The target is calcium and integrin-binding family member 2, from Osteoglossocephalai.

Target sequence: MGNKQTIFTDEQLDAYQDCTFFTRKEILRLHGRYHELAPHLVPMDYTNDPDCKLPLALIVNMPELKENPFRNRIVEAFSEDGMGNLSFNEFVDMFSVLSETAPRELKAIYAFKIYADFNVDNFLCKEDLEKTLNKLTKEELTPEEVDLVCEKTIEEADLDGDNKLSFADFENMISRAPDFLSTFHIRI

Starting binder sequence: QENKFLKFFIFISYSFTKTSSLYQEAKEEADDDDDEEEIEELHKYKFDELQEEIANEFRKLLKQ

Modelled complex:
């Protein structure tokens, strides 16, 4: 068996298990996937807790993300700097939240963050929905069709009648559509 | 009729789950001679078909 190396200490693996929804085996597999993105930059040895971040442009080339129209928003949402530069810890956190086992409340927070405009008020407005719909449909819908779909979506989900969706409106809506959270995942 | 436009958010999450599974389908359908670029092009084609289907679903909802 000759060339096995320790990538993480037992203490590090315990910490990942406490803070994520992954097993030790899955953490090791995630390190392999992270290393594959930039083999010359990512250390094989993490026991000294190296300070390595990979840029968004490399992260979004993963097959699990490459064709996702929200890939940039996903990676940015989990980056501490807001620019999509991910450390291994942030990389693990991203896939942990997007795993099948992450709790509904956590998924709702990040789903809203990914879809909401990057504006200040934490509302999902019609402009946000229009951008989202165009990404989802690869701009196949006409502007009139986009306008109508988004208008009707807000009408169905807007509890307060303020013509935009708060996080509370969003969370109430997804509670009525349980398939949403059961499909908000990326298998890695 | 009730909650029919809430499918908007179901289709968003569906694109999340389908990205990986369509990649796996493209790999399984590829010829032994196909390289990674050919697999990636088939993956993109499959995802484009999904996005077109989603657009058509919305058109159907608007006509009802």
């Amino acid at each position: 068996m000759g060339n096995k190396q320790t990538i993480f200490t037992d203490e590090q693996l315990d910490a990942y298990q406490d803070c994520t929804f992954f097993t030790r085996k899955e953490i090791l597999r995630l390190h392999g996937r992270y290393h594959e993105l930039a083999p010359h930059l990512v250390p094989m040895d993490y026991t000294n807790d190296p300070d390595c971040k990979l840029p968004l442009a490399l992260i979004v080339n993963m097959p699990e993300l490459k064709e996702n129209p929200f890939r940039n928003r996903i990676v940015e949402a989990f980056s501490e700097d807001g620019m999509g530069n991910l450390s291994f810890n942030e990389f693990v956190d991203m896939f942990s939240v997007l795993s099948e086992t992450a709790p509904r409340e956590l998924k709702a927070i990040y789903a809203f963050k990914i879809y909401a405009d990057f504006n200040v008020d934490n509302f999902l407005c019609k402009e946000d929905l229009e951008k989202t719909l165009n990404k989802l449909t690869k701009e196949e819908l006409t502007p009139e069709e986009v306008d109508l779909v988004c208008e009707k979506t807000i009408e169905e989900a807007d509890l307060d009648g303020d013509n935009k969706l708060s996080f509370a409106d969003f969370e109430n809506m997804i509670s009525r559509a349980p398939d949403f959270l059961s499909t908000f995942h990326i298998r890695i | 009729q009730e909650n029919k436009f809430l499918k908007f958010f179901i289709f968003i999450s569906y694109s999340f789950t389908k990205t990986s599974s369509l990649y796996q389908e493209a790999k399984e359908e590829a010829d032994d001679d196909d390289d990674e670029e050919e697999i990636e092009e088939l993956h993109k084609y499959k995802f484009d078909e999904l996005q077109e289907e989603i657009a058509n679903e919305f058109r159907k909802l608007l006509k009802q």

Every structure and effect described here is a computed prediction, and none rests on a binding measurement.

## Design 1: Q51G

Q51, in the binder's second helix, hydrogen-bonds to the backbone of target K135 and L136 and lies against T137 and K138. What happens when glycine replaces it?

Prediction: The design is a poorer predicted binder, so the starting binder remains the parent sequence. G51 only grazes the target. The likely cost is the loss of the hydrogen bonds, and glycine may also loosen the helix.

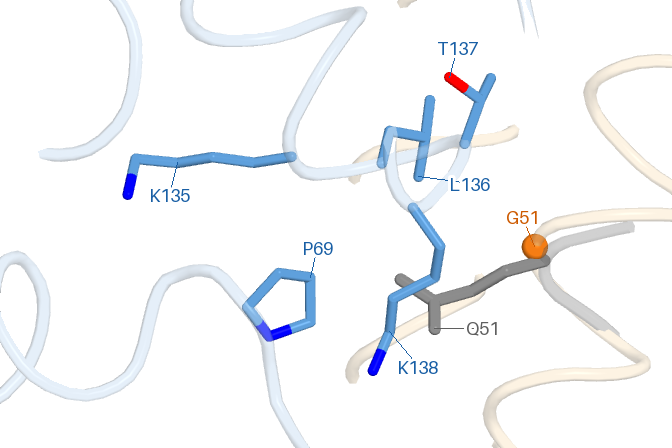
Binder Q51G, with the old side chain in gray, the new residue in orange, and target P69, K135, L136, T137 and K138 in blue. In every panel, a dashed line is a polar contact in that particular model; a bond that most other predictions lack is treated as absent in the text.

## Design 2: A55R

One turn along, binder A55 rests on target T137 and L141. How does a long, positively charged arginine fare here?

Prediction: Predicted affinity falls, and alanine stays. R55 gains a salt bridge with target E140 and a hydrogen bond to the T137 backbone, but binder F11 loses target L136, and binder S13 loses its hydrogen bond to target T183. Accommodating the larger residue may disturb the fit elsewhere.

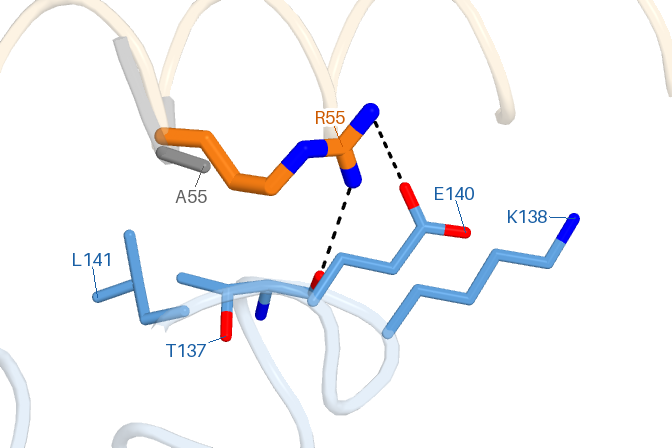
Binder A55R beside target T137, K138, E140 and L141.

## Design 3: T17S

T17, in the binder's first helix, touches target T183 and H185 and shares a backbone-to-backbone hydrogen bond with H185. What does removing its methyl group do?

Prediction: Predicted affinity rises, and T17S enters the parent sequence. Serine keeps the same contacts, while binder F9, F16 and F58 gain packing against target L165, I114 and L136, respectively. A smaller side chain may let these rings settle more closely.

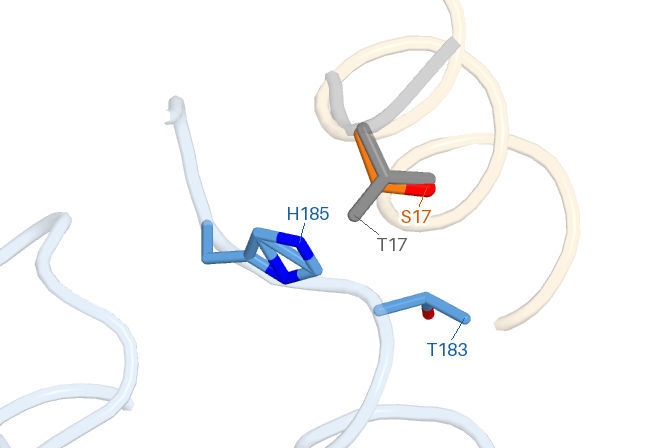
Binder T17S with target T183 and H185.

## Design 4: I54V

Binder I54, in the second helix, leans on target L136. Does it matter if valine shortens it by a carbon?

Prediction: This is expected to be a weaker binder, and isoleucine is retained. V54 still reaches target L136, but binder F9 loses target L165, and binder F16 loses target N68 and I114. The extra carbon may support packing beyond its immediate neighbor.

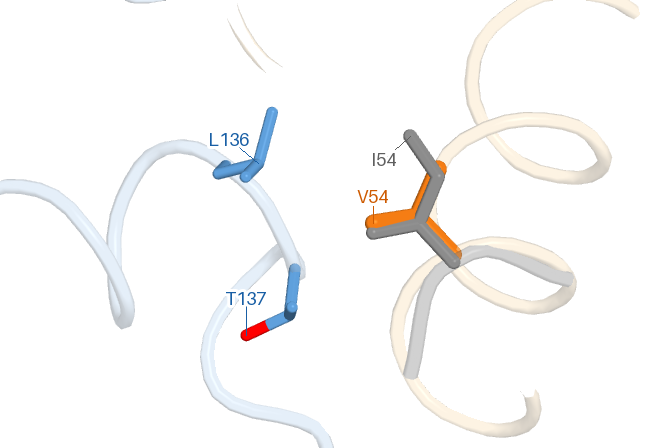
Binder I54V next to target L136 and T137.

## Design 5: F8L

In the first helix, binder F8 spreads across target L129, T132, L133, L136 and T153. What follows from exchanging the ring for leucine?

Prediction: Predicted affinity is about the same, and the parent sequence keeps F8. Leucine contacts only target L133, and binder F58 and R59 also lose some packing. The contacts do not explain why this is tolerated.

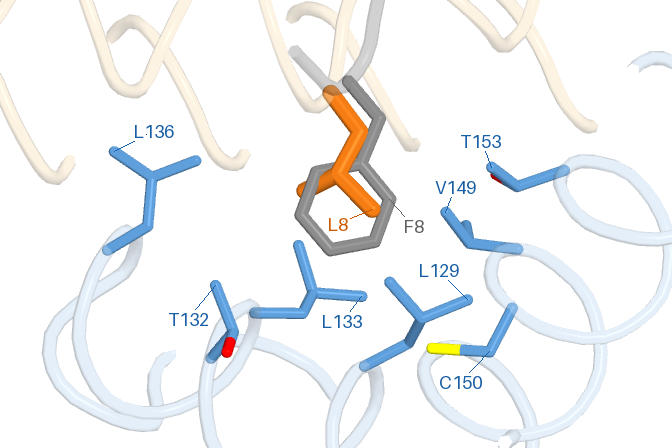
Binder F8L among target L129, T132, L133, L136, V149, C150 and T153.

## Design 6: S13G

Binder S13, in the first helix, sits against target F180, T183 and F184 and hydrogen-bonds to T183. What is the effect of glycine?

Prediction: Expected binding hardly changes, and serine stays. G13 makes little contact, but binder I10 and S15 gain hydrogen bonds through their backbones to target T183 and N68, respectively. These may offset the lost serine bond and the reduced packing of binder F9 and F16.

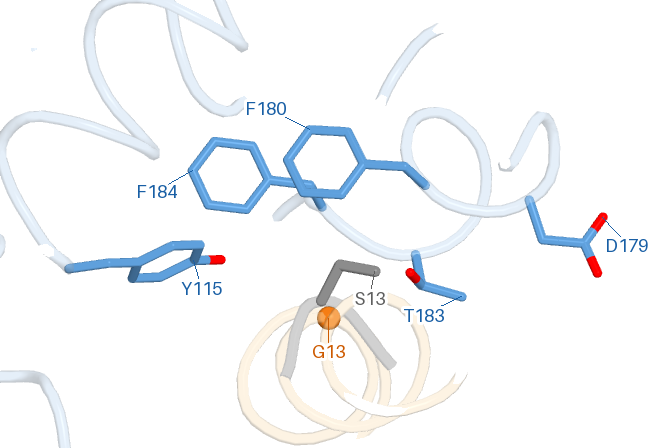
Binder S13G near target Y115, D179, F180, T183 and F184.

## Design 7: F9I

Binder F9 reaches from the first helix into a largely hydrophobic pocket of target Y115, L124, L129, T153, L165, F170 and M173. How does isoleucine compare?

Prediction: It gives a poorer predicted binder, so F9 remains. I9 keeps target F170 and M173 and picks up I174 and F180, but loses the rest of the pocket. Binder L6 also loses its backbone hydrogen bond to target E156. The shorter, branched side chain probably cannot span the space the ring fills.

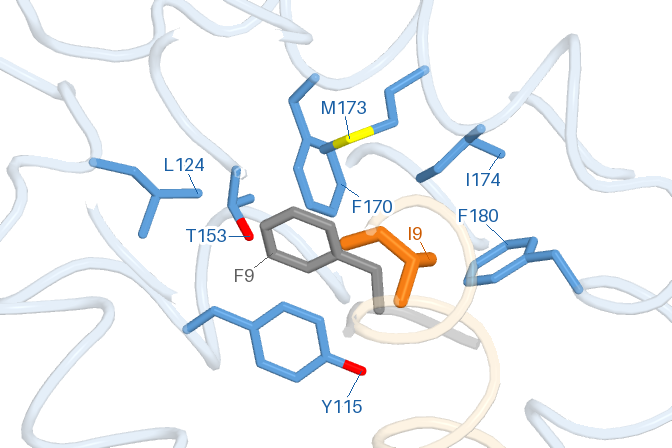
Binder F9I amid target Y115, L124, T153, F170, M173, I174 and F180.

## Design 8: T19K

Further along the first helix, binder T19 touches target E64. What does lysine do beside this acidic residue?

Prediction: Predicted affinity falls sharply, and the substitution is dropped. K19 finds no lasting partner, and distant binder residues N3, F5 and F8 lose contacts with target R176, E156 and T153, respectively. This suggests that the helix shifts. A nearby opposite charge does not guarantee a salt bridge.

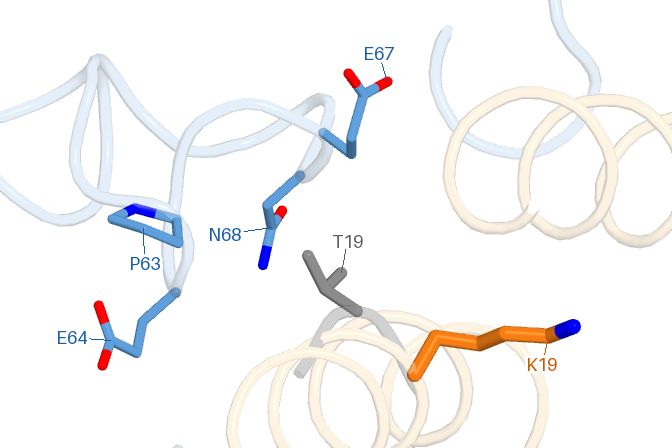
Binder T19K with target P63, E64, E67 and N68.

## Design 9: E52K

Binder E52, in the second helix, has no consistent contact with the target. What comes of reversing its charge?

Prediction: The design is expected to be a stronger binder, and the parent sequence now carries T17S+E52K. K52 lies against target E140, and the backbone of binder F9 gains a hydrogen bond to target Y115. No salt bridge is modelled, but replacing a negative charge near target E140 with a positive one plausibly improves the electrostatics.

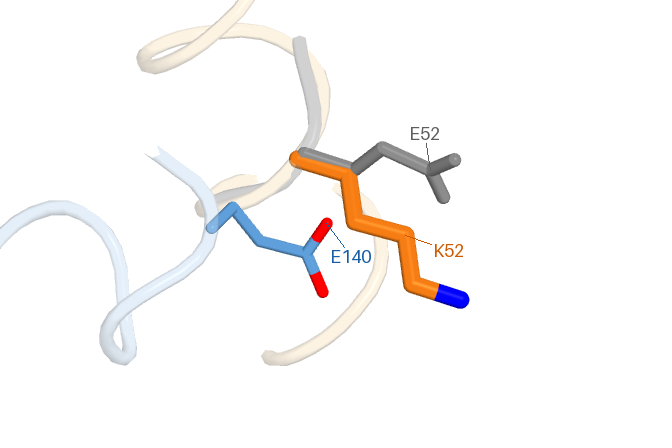
Binder E52K beside target E140.

## Design 10: S17L

Binder S17 contacts target T183 and H185 and pairs with the H185 backbone. How does the site respond to a larger, hydrophobic leucine?

Prediction: This is a far poorer predicted binder, and serine is kept. L17 still touches target H185 but loses the backbone pairing and the T183 contact, while binder F9 and S13 lose hydrogen bonds. With serine ahead of both threonine and leucine, the site appears to have little spare room.

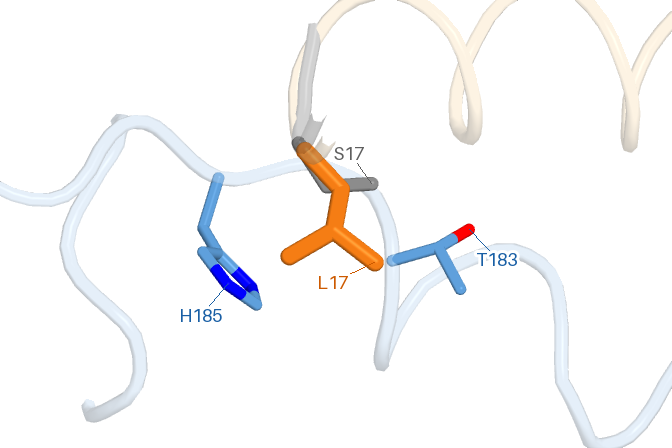
Binder S17L alongside target T183 and H185.

## Design 11: F5Y

Early in the first helix, binder F5 covers target V149, K152, T153 and E156, and its backbone hydrogen-bonds to E156. What does adding a hydroxyl change?

Prediction: Predicted affinity holds roughly level, and F5 stays. Y5 no longer packs against target E156 but preserves the backbone bond and the other contacts. The ring common to both residues probably does most of the work.

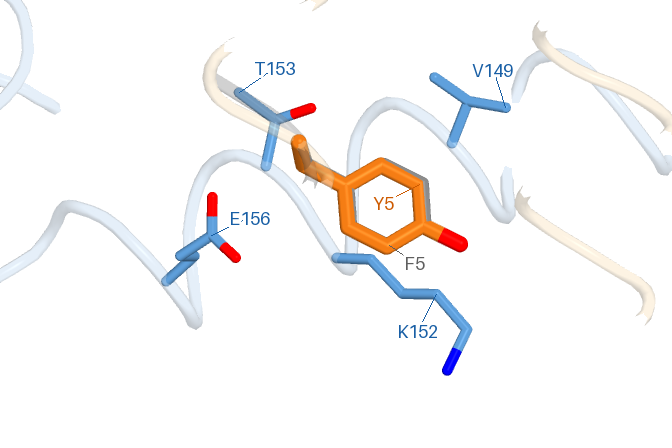
Binder F5Y with target V149, K152, T153 and E156.

## Design 12: S20N

Binder S20, in the first helix, hydrogen-bonds to the backbone of target R187. What happens with asparagine?

Prediction: The design is a comparable predicted binder, leaving the parent sequence unchanged. N20 keeps the bond and adds contact with target E64. Either small polar residue seems able to serve here.

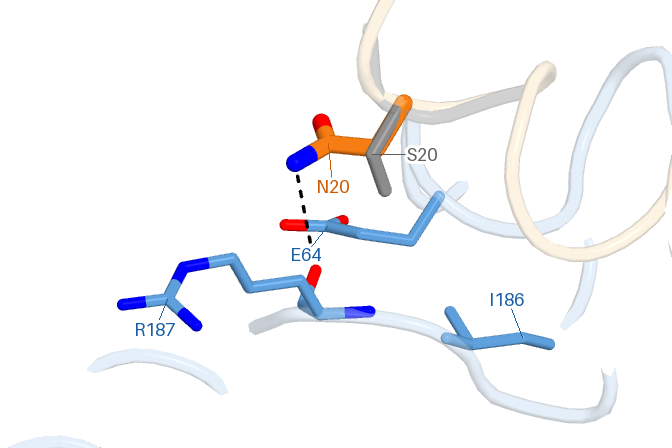
Binder S20N near target E64, I186 and R187.

## Design 13: I54V

Binder I54 still rests on target L136, but the parent sequence has since acquired E52K. How does valine fare in this setting?

Prediction: Predicted affinity falls again, and I54 stays. Valine retains target L136, while this time binder Y14 loses target T183 and binder F58 loses target L141. The same outcome in both backgrounds strengthens the inference that isoleucine's bulk supports the wider fit.

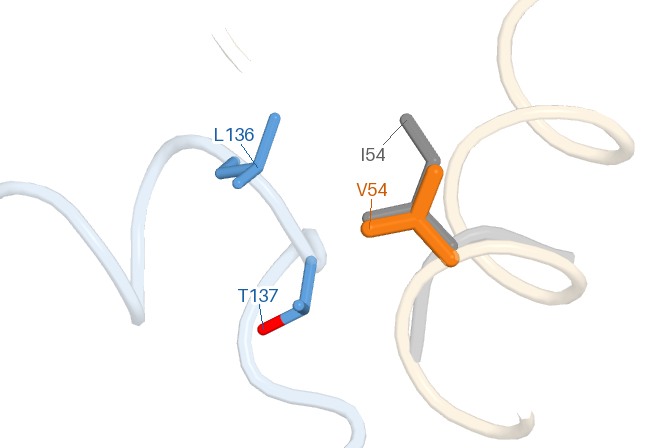
Binder I54V with target L136 and T137.

## Design 14: L6M

Binder L6, in the first helix, meets target M173 and A177, with its backbone hydrogen-bonded to E156. What difference does a more flexible methionine make?

Prediction: Expected affinity is essentially unchanged, and leucine remains. M6 reproduces all these contacts, probably because it is similar in size and hydrophobicity.

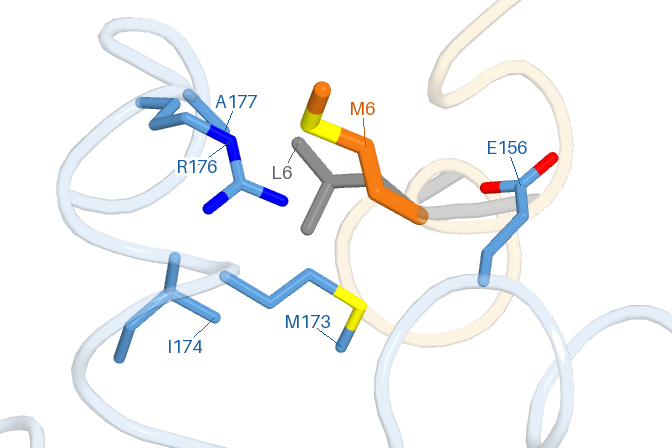
Binder L6M among target E156, M173, I174, R176 and A177.

## Design 15: L62E

Near the end of the second helix, binder L62 lies against target E145, L148 and V149. What is the result of placing glutamate here?

Prediction: The design is expected to be a much weaker binder and is set aside. E62 still touches target L148 and V149 but brings a negative charge close to E145, and binder F9 loses some pocket contacts. Repulsion and the cost of holding a charge against hydrophobic residues are likely causes.

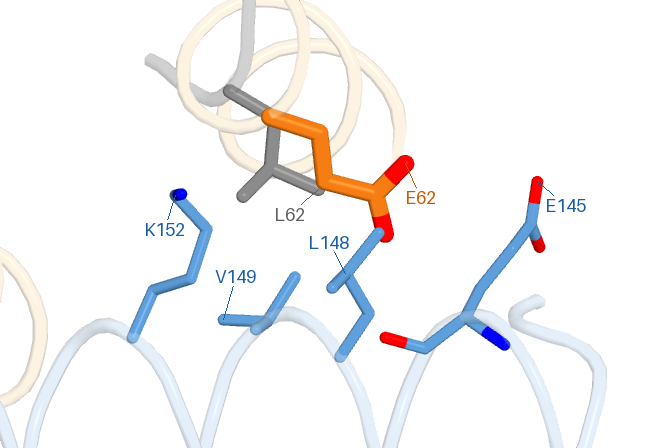
Binder L62E beside target E145, L148, V149 and K152.

## Design 16: N3Y

Binder N3, in the loop before the first helix, only brushes target E156 and R176. How does tyrosine perform in its place?

Prediction: Predicted affinity stays about level, and N3 is retained. Y3 packs against target E156, M173 and R176, but binder L6 loses its backbone hydrogen bond to target E156. The gain and loss may cancel.

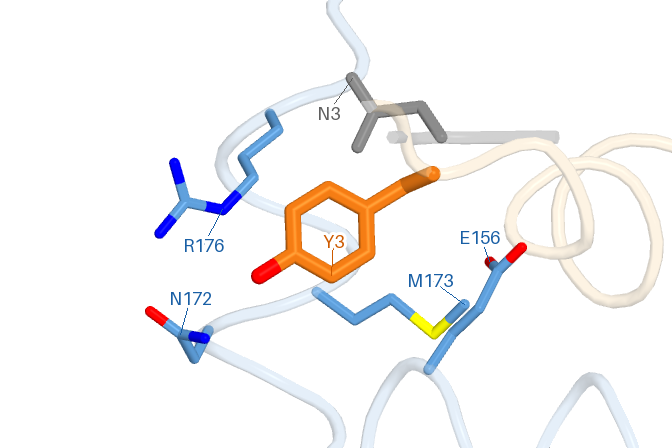
Binder N3Y with target E156, N172, M173 and R176.

## What the predictions favor

The best design overall is T17S+E52K, a far better predicted binder than the starting sequence.

Final binder sequence: QENKFLKFFIFISYSFSKTSSLYQEAKEEADDDDDEEEIEELHKYKFDELQKEIANEFRKLLKQ

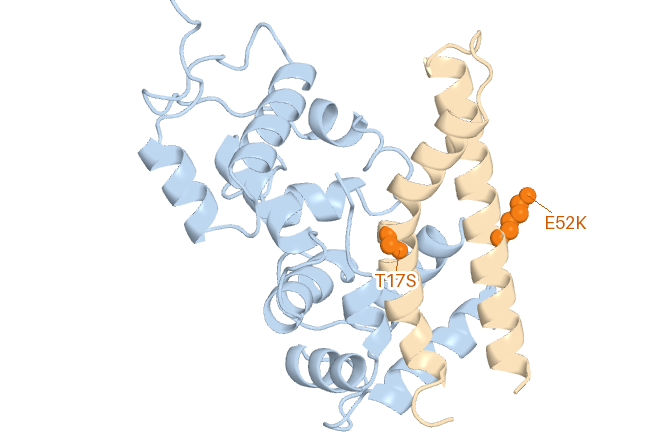
The whole final complex, with the target in pale blue, the binder in pale orange, and the T17S+E52K side chains as orange spheres.

On the binder's first helix, the predictions favor a hydrophobic face built from F5, L6, F8, F9, I12 and F16, although the roles of I12 and F16 are inferred from contacts alone. Position 9 prefers phenylalanine to isoleucine, whereas F5Y, L6M and F8L are each tolerated. Position 17 favors a small serine that preserves backbone pairing with target H185, and position 20 accepts serine or asparagine.

On the binder's second helix, they favor hydrogen-bonding glutamine at 51, lysine at 52 near target E140, isoleucine over valine at 54, compact alanine at 55 and hydrophobic leucine at 62. Binder F58 and R59, never varied, add modelled packing and a salt bridge to target E145, respectively.

The binder substitutions the predictions most disfavor are bulky leucine at 17, lysine at 19 and glutamate at 62, with smaller penalties for F9I, Q51G, I54V and A55R. They favor side chains that suit their own site while preserving the fit along both helices.